# Mutating a minibinder against a transglycosylase SLT domain protein

A lone tryptophan, sharing a helix with two tyrosines and an arginine, is the most distinctive residue of this site. The target is a transglycosylase SLT domain-containing protein from Pseudomonadota, and the binder is 63 residues long. All structures and binding effects described here are computed, and none is measured in a laboratory.

Target sequence: MAQNALKNQSGTLSNANDKKKEVVSVDDAKRLKEIRAIVKNSNLSSLDDNLIICQVYMESRFNERSGENEHSARGLMQMQRNAVRQVYKYRVKKNTGKSARDKDLPDIYAKADAFYNSEKIYEESDNIKIGTEYMQYWIDRNKNDIVQAYKDYRGKENGIYYNKIKVCADKLSGDPNNMQLLRDMVDVKK

Starting binder: MINLTELDEDQLFDLAVEMNRELYADEEDDDDAGGDDDEPSEGPPRTKWEFYRLLRRLRAAQQ

Modelled complex:
Amino acid sequence: MAQNALKNQSGTLSNANDKKKEVVSVDDAKRLKEIRAIVKNSNLSSLDDNLIICQVYMESRFNERSGENEHSARGLMQMQRNAVRQVYKYRVKKNTGKSARDKDLPDIYAKADAFYNSEKIYEESDNIKIGTEYMQYWIDRNKNDIVQAYKDYRGKENGIYYNKIKVCADKLSGDPNNMQLLRDMVDVKK
Amino acid sequence: MINLTELDEDQLFDLAVEMNRELYADEEDDDDAGGDDDEPSEGPPRTKWEFYRLLRRLRAAQQ
Repeated sequence: MAQNALKNQSGTLSNANDKKKEVVSVDDAKRLKEIRAIVKNSNLSSLDDNLIICQVYMESRFNERSGENEHSARGLMQMQRNAVRQVYKYRVKKNTGKSARDKDLPDIYAKADAFYNSEKIYEESDNIKIGTEYMQYWIDRNKNDIVQAYKDYRGKENGIYYNKIKVCADKLSGDPNNMQLLRDMVDVKK
Repeated sequence: MINLTELDEDQLFDLAVEMNRELYADEEDDDDAGGDDDEPSEGPPRTKWEFYRLLRRLRAAQQ
């Protein structure tokens, strides 16, 4: 028993798999575990982490550089310039209790744009923090109606975005390391 | 009927969100991972941000 376990471990490392096991760095199960750890430490919303994990996969397929040199939505949660600006306004309202004044918007937007235009937009924790803050903005605006918050985050009213994420998150809660659940959520063939 | 000069920034954005919801409630969601909000719009407003920019221009014209 013990020798078989050691042999299996040793055989995996040394032996029949001289082939490109280096692609294991893209091992989806390992990536899912990494993302879960980042979300645990970076989720600034009231939403369950499994909802955020599924949302991140929907948005970027866990690619922290998604959108680079392709479009204006950037990083793990595909943050757009205007969404980042809205988070910066939301922070002002939280801190002061009042809407940002029109005369203060240029400074607020300059700070938001500086973040959006920096490498920080692609940093995994920073992106998830600002993305989940954007979700929380919509949750607050909609008085804890999370279904409507997801519609507003997505910009579509049909509810498909939330329905896919919710089904995936429910399955993931019962099977937390199963990367196939995430692939199934985004597979158009189904 | 709405006097835009009486709305603060949050109320103006809320109006933009409501206009977008009302006009596009039945559009199907696509799996498009992104959009390009830096691209100029060539038609009527299609997003809450385009409605918001329109409303800001209209409010400024009313002042």

Each design is made from the template, the best binder so far, and compared with it. Mutations are always in the binder and are carried forward only where stated.

## 1. D32->G/K48->R

Computed binding goes up with D32->G/K48->R, which becomes the template. The starting binder cannot be placed reliably on the target. Now R48, in the binder's second helix, lies against target W138 and hydrogen-bonds to Y134 and the D152 backbone. G32, in the binder's long loop, only grazes the target. Arginine's flat, hydrogen-bonding tip plausibly suits this aromatic patch, but neither mutation is tested alone.

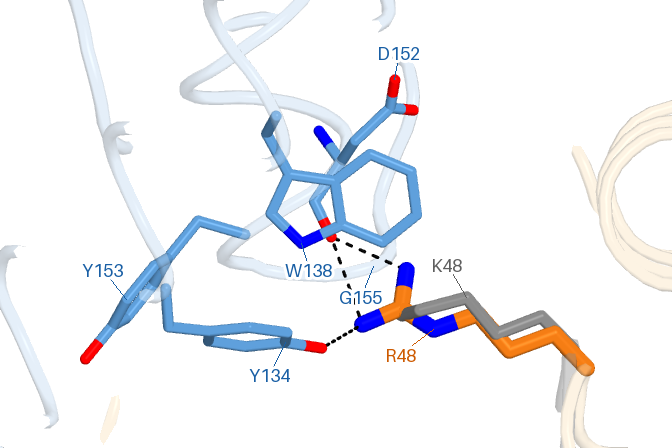
K48->R, with the old side chain gray, the new one orange, and target residues including Y134, W138 and D152 blue. Each close-up shows one of several predicted models, with close polar atoms joined by dashes; the text goes by what most predictions agree on, which may be fewer bonds.

## 2. E9->D

E9->D is expected to enhance affinity greatly and is carried forward. Either acid at this first-helix position rests on target L105, near the like-charged D102. Aspartate adds a salt bridge to target K89, and binder D8 gains a hydrogen bond to target S99. The shorter side chain probably positions its charge better.

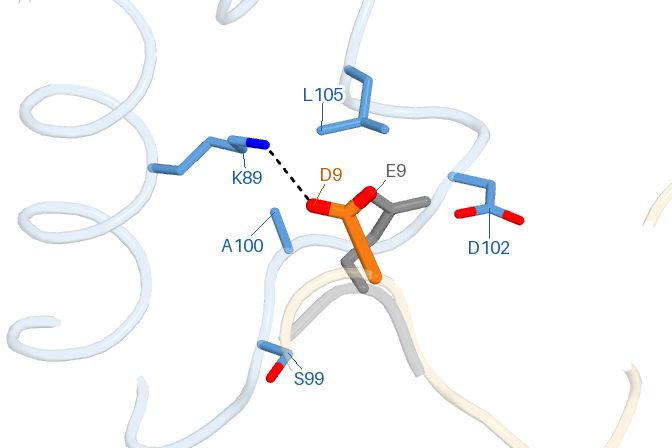
E9->D beside target K89, S99, D102 and L105.

## 3. D9->G/D38->H/R56->P

D9->G/D38->H/R56->P ranks far worse. No dependable pose remains. In the template, binder D9 and R56 form salt bridges with target K89 and D102, while loop residue D38 meets target Q80. Glycine and proline remove those charges and may also destabilize both helices.

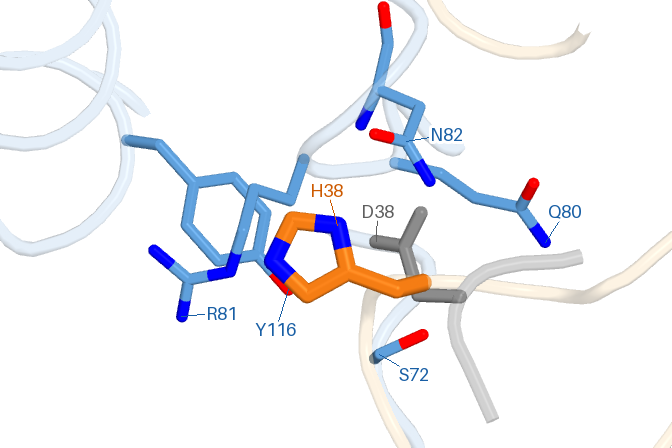
D38->H, overlaid on the template's pose, near target S72, Q80, R81 and N82.

## 4. D31->L/D37->E

With D31->L/D37->E, predicted affinity is higher, and both loop mutations enter the template. Binder position 31 trades a salt bridge with target K164 for packing against M58, I160, Y161 and K164. Nearby, binder D29 settles against target R154 and I160. Position 37 loses a backbone hydrogen bond with target Q80, and binder R48 loses its bond to target Y134. The new hydrophobic contact may outweigh these losses.

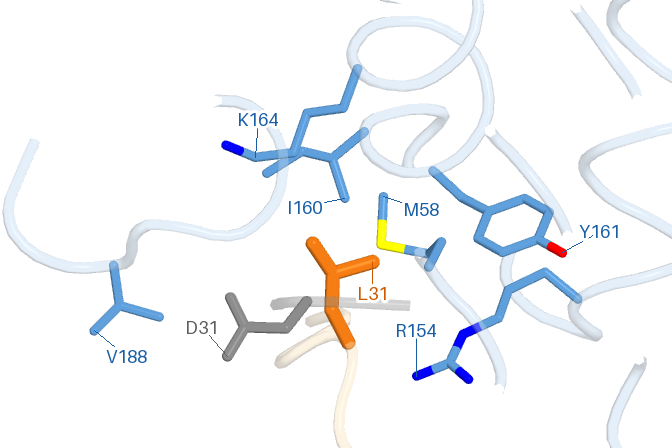
D31->L among target M58, I160, Y161 and K164.

## 5. D30->H/L31->D

D30->H/L31->D is predicted to be damaging. Binder H30 gains a backbone hydrogen bond with target R154, but aspartate at 31 gives up leucine's hydrophobic contacts, a plausible cost. The salt bridge from binder R56 to target D102 also disappears.

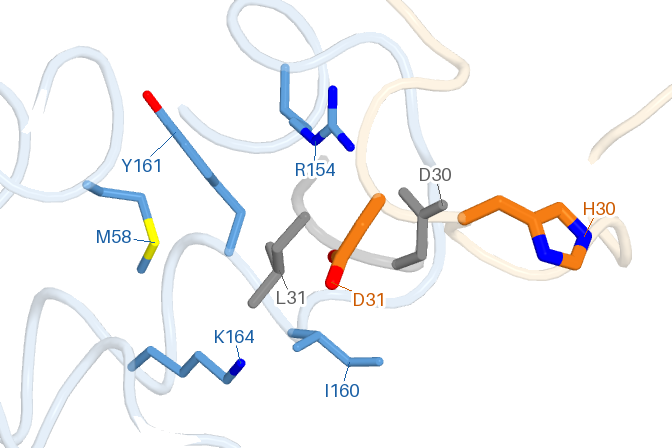
D30->H/L31->D near target M58, R154, I160 and Y161.

## 6. D30->H

D30->H alone ranks worse. The backbone bond with target R154 forms again, but binder E18 loses its salt bridge to target R141, and binder D29 leaves target I160. The cost appears indirect, so design 5 cannot be attributed simply to losing leucine.

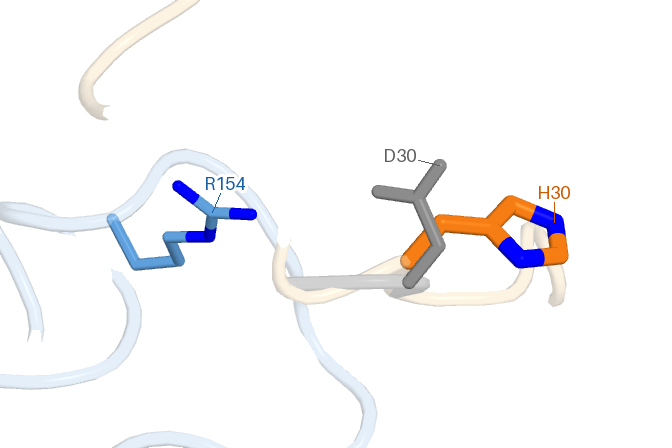
D30->H beside target R154.

## 7. L31->D/A33->D

Computed binding goes down with L31->D/A33->D. The leucine packing is lost, and neither loop aspartate finds a firm partner. Binder D14 and E18 also lose their bonds to target R141. As in design 5, aspartate seems a poor match for the patch around target I160.

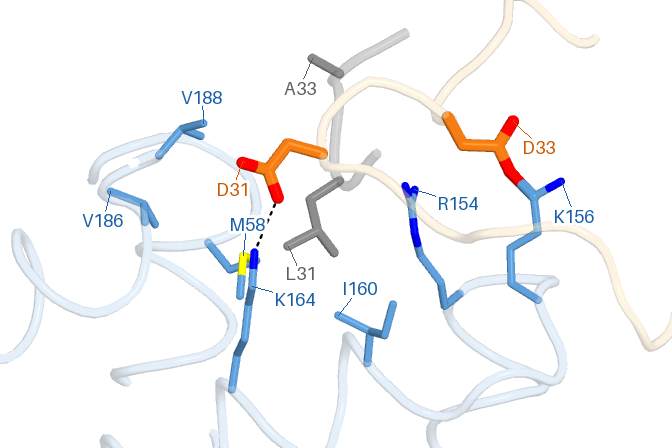
L31->D/A33->D with target M58, R154, I160 and K164.

## 8. D10->E/E18->S/R48->E

D10->E/E18->S/R48->E is expected to reduce affinity sharply. The binder's placement becomes uncertain. In the template, D10 engages target K93 and S99, E18 pairs with target R141, and R48 bonds to the target's D152 backbone. Disturbing these anchors together probably explains the result, though their shares are unknown.

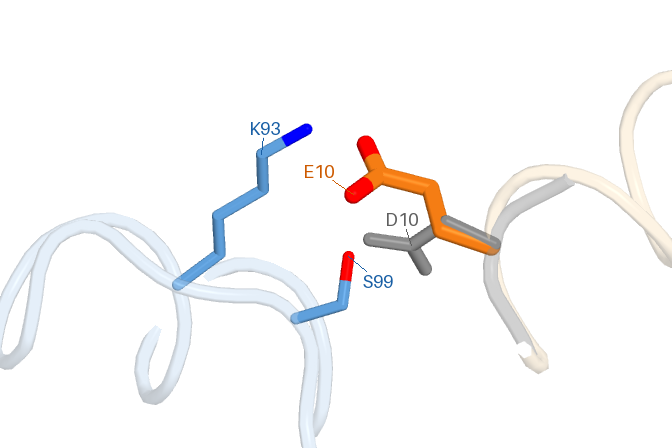
D10->E, overlaid on the template's pose, beside target K93 and S99.

## 9. D9->Q/E28->K

Predicted affinity is much lower for D9->Q/E28->K. Binder Q9 stays on target L105 and hydrogen-bonds with S99 and D102, but cannot form the K89 salt bridge. Loop position 28 only brushes target K156 with either charge. The pose moves, and binder E27 loses its salt bridge to that lysine. The new hydrogen bonds apparently cannot replace the charge pairs.

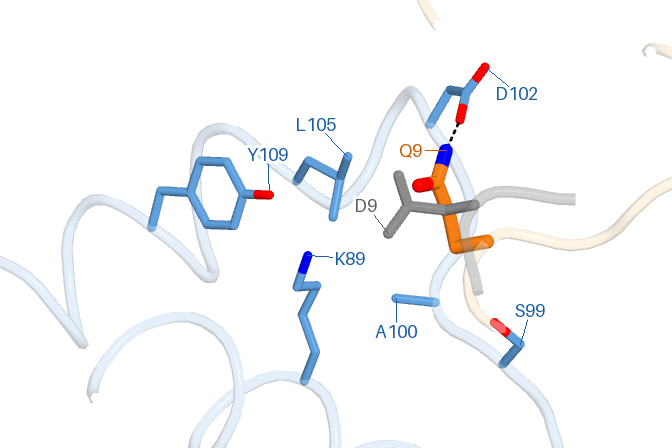
D9->Q among target K89, S99, D102 and L105.

## 10. F13->W/E27->D

F13->W/E27->D ranks worse. In the first helix, W13 keeps phenylalanine's contacts with target Q86 and W138 but exchanges packing against Y137 for a hydrogen bond. The shorter acid at loop position 27 loses its salt bridge to target K156, perhaps for lack of reach. Either change could be responsible.

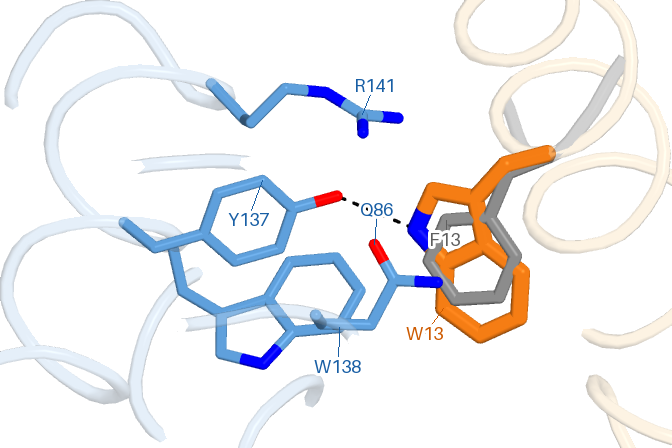
F13->W beside target Q86, Y137, W138 and R141.

## 11. D9->Q/E37->D

D9->Q/E37->D lowers predicted affinity. Binder position 37 remains marginal, while Q9 again swaps the salt bridge with target K89 for hydrogen bonds. Binder R56 also parts from target D102. Together with design 2, this suggests that position 9 needs both a short side chain and a negative charge.

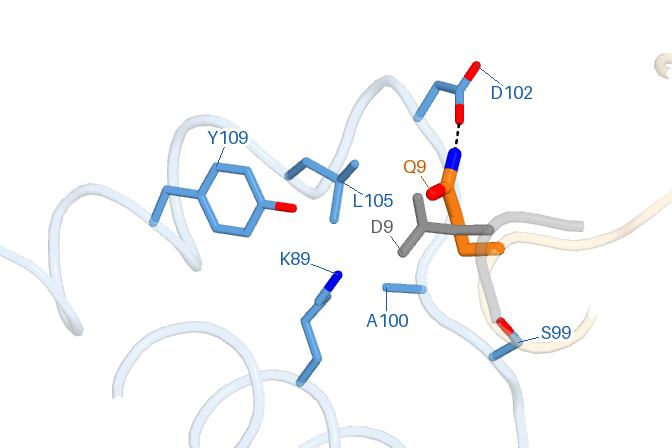
D9->Q near target K89, S99, D102 and L105.

## 12. E28->K/D29->I/A33->E

For E28->K/D29->I/A33->E, computed binding goes down. None of the new loop residues holds a contact, whereas D29 forms a salt bridge with target R154 and lies against K156 and I160. Binder L31 also slips off target M58 and I160. Removing acids beside this basic stretch likely loosens the loop.

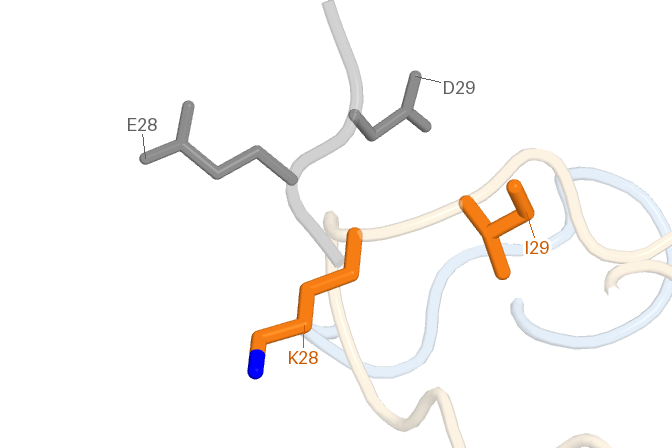
E28->K/D29->I, with the template overlaid on the new pose and no target residue near enough to draw.

## 13. E37->D/R48->F

E37->D/R48->F is predicted to be severely damaging. The binder shifts, and its D37 only skims the target. Binder F48 loses arginine's bond to the target's D152 backbone and finds no replacement. An aromatic ring apparently cannot substitute for a hydrogen-bond donor here, although E37->D may contribute.

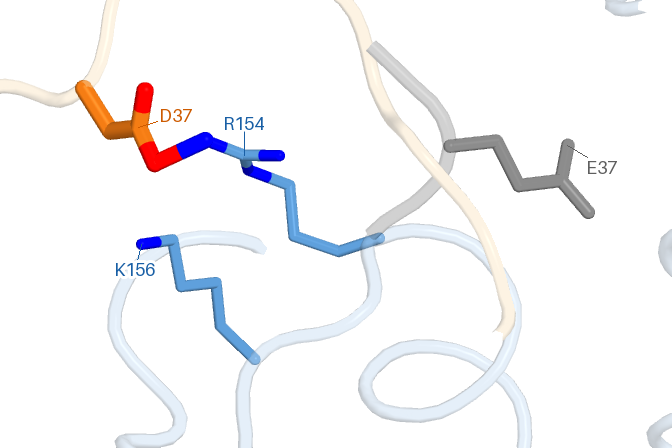
E37->D near target R154 and K156, with the template overlaid on the new pose.

## 14. N20->R/D30->H/L31->D

N20->R/D30->H/L31->D is predicted to be advantageous and becomes the template. The pose changes, taking binder D31 to a more polar patch. There it makes backbone hydrogen bonds with target Q80 and N82, rests against N82 and A83, and hydrogen-bonds to Y134. Binder E28 gains a salt bridge to target R154, while binder E27 loses its link to target K156. H30 hardly engages the target.

Only N20->R separates this design from design 5, so it makes the difference in this background. Yet R20, in the first helix, has no stable target contact, and the contacts do not explain how it acts.

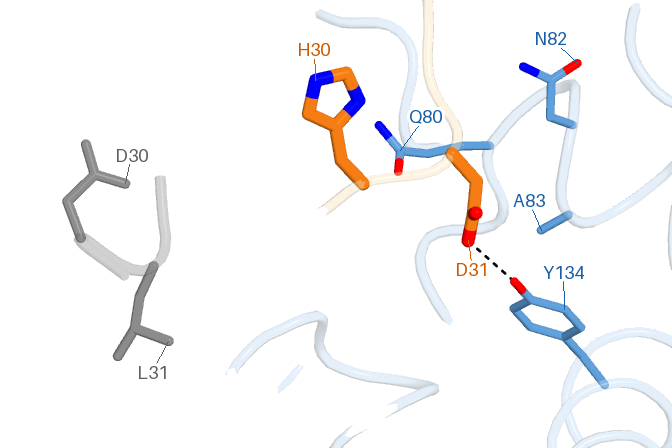
D30->H/L31->D near target Q80, N82, A83 and Y134, with the previous template overlaid on the new pose.

## 15. A33->D/L54->Q/L58->E

A33->D/L54->Q/L58->E ranks worse. None of these positions grips the target before or after, but the pose moves and binder R48 loses its hydrogen bond to target Y134. Direct contacts offer no explanation, though replacing second-helix leucines with polar residues may weaken the binder's fold.

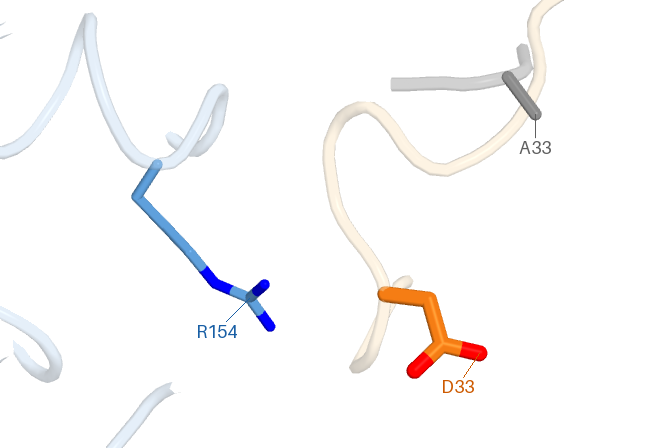
A33->D near target R154, with the template overlaid on the new pose.

## What the target wants from a binder

Design 14 is the best overall and ranks far better than the start. It carries E9->D/N20->R/D30->H/D32->G/D37->E/K48->R, with position 31 back to aspartate.

Final binder: MINLTELDDDQLFDLAVEMRRELYADEEDHDGAGGDEDEPSEGPPRTRWEFYRLLRRLRAAQQ

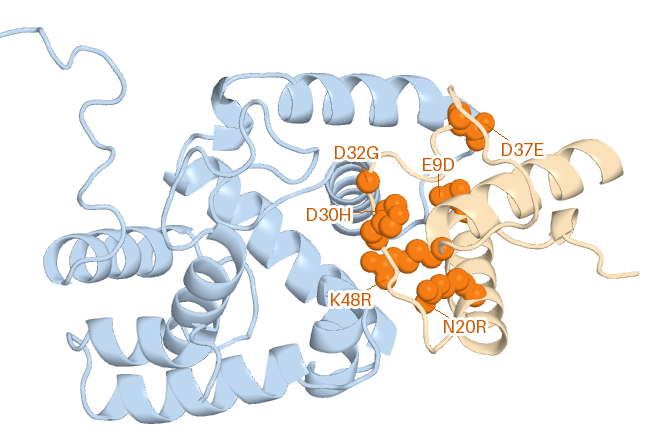
The final complex, with the target pale blue, the binder pale orange, and side chains that differ from the start as orange spheres.

The predictions favor an acidic first helix, with D9, D10 and D14 pairing with target K89, K93 and R141. Aspartate at 9 has the clearest support. Binder arginines complement the target's acids, R21 meeting D152 and E157, and R59 meeting D102. Arginine at 48 combines hydrogen bonding with packing against target W138. Hydrophobic and aromatic binder residues fill out the interface: F13 on target Q86, V17 on W138, and W49 and Y52 beside Y109.

In the loop, the predictions favor acids near target R154 and R81, supplied by E28 and D36. Position 31 depends on context: leucine suits the hydrophobic patch around target I160, whereas aspartate beside target N82 ranks better only in the design that also has R20 and H30. The predictions argue against lengthening or neutralizing D9, replacing R48, stripping the loop's acids, and putting helix breakers in the helices or polar residues in place of their leucines, although most of these warnings rest on combined mutations.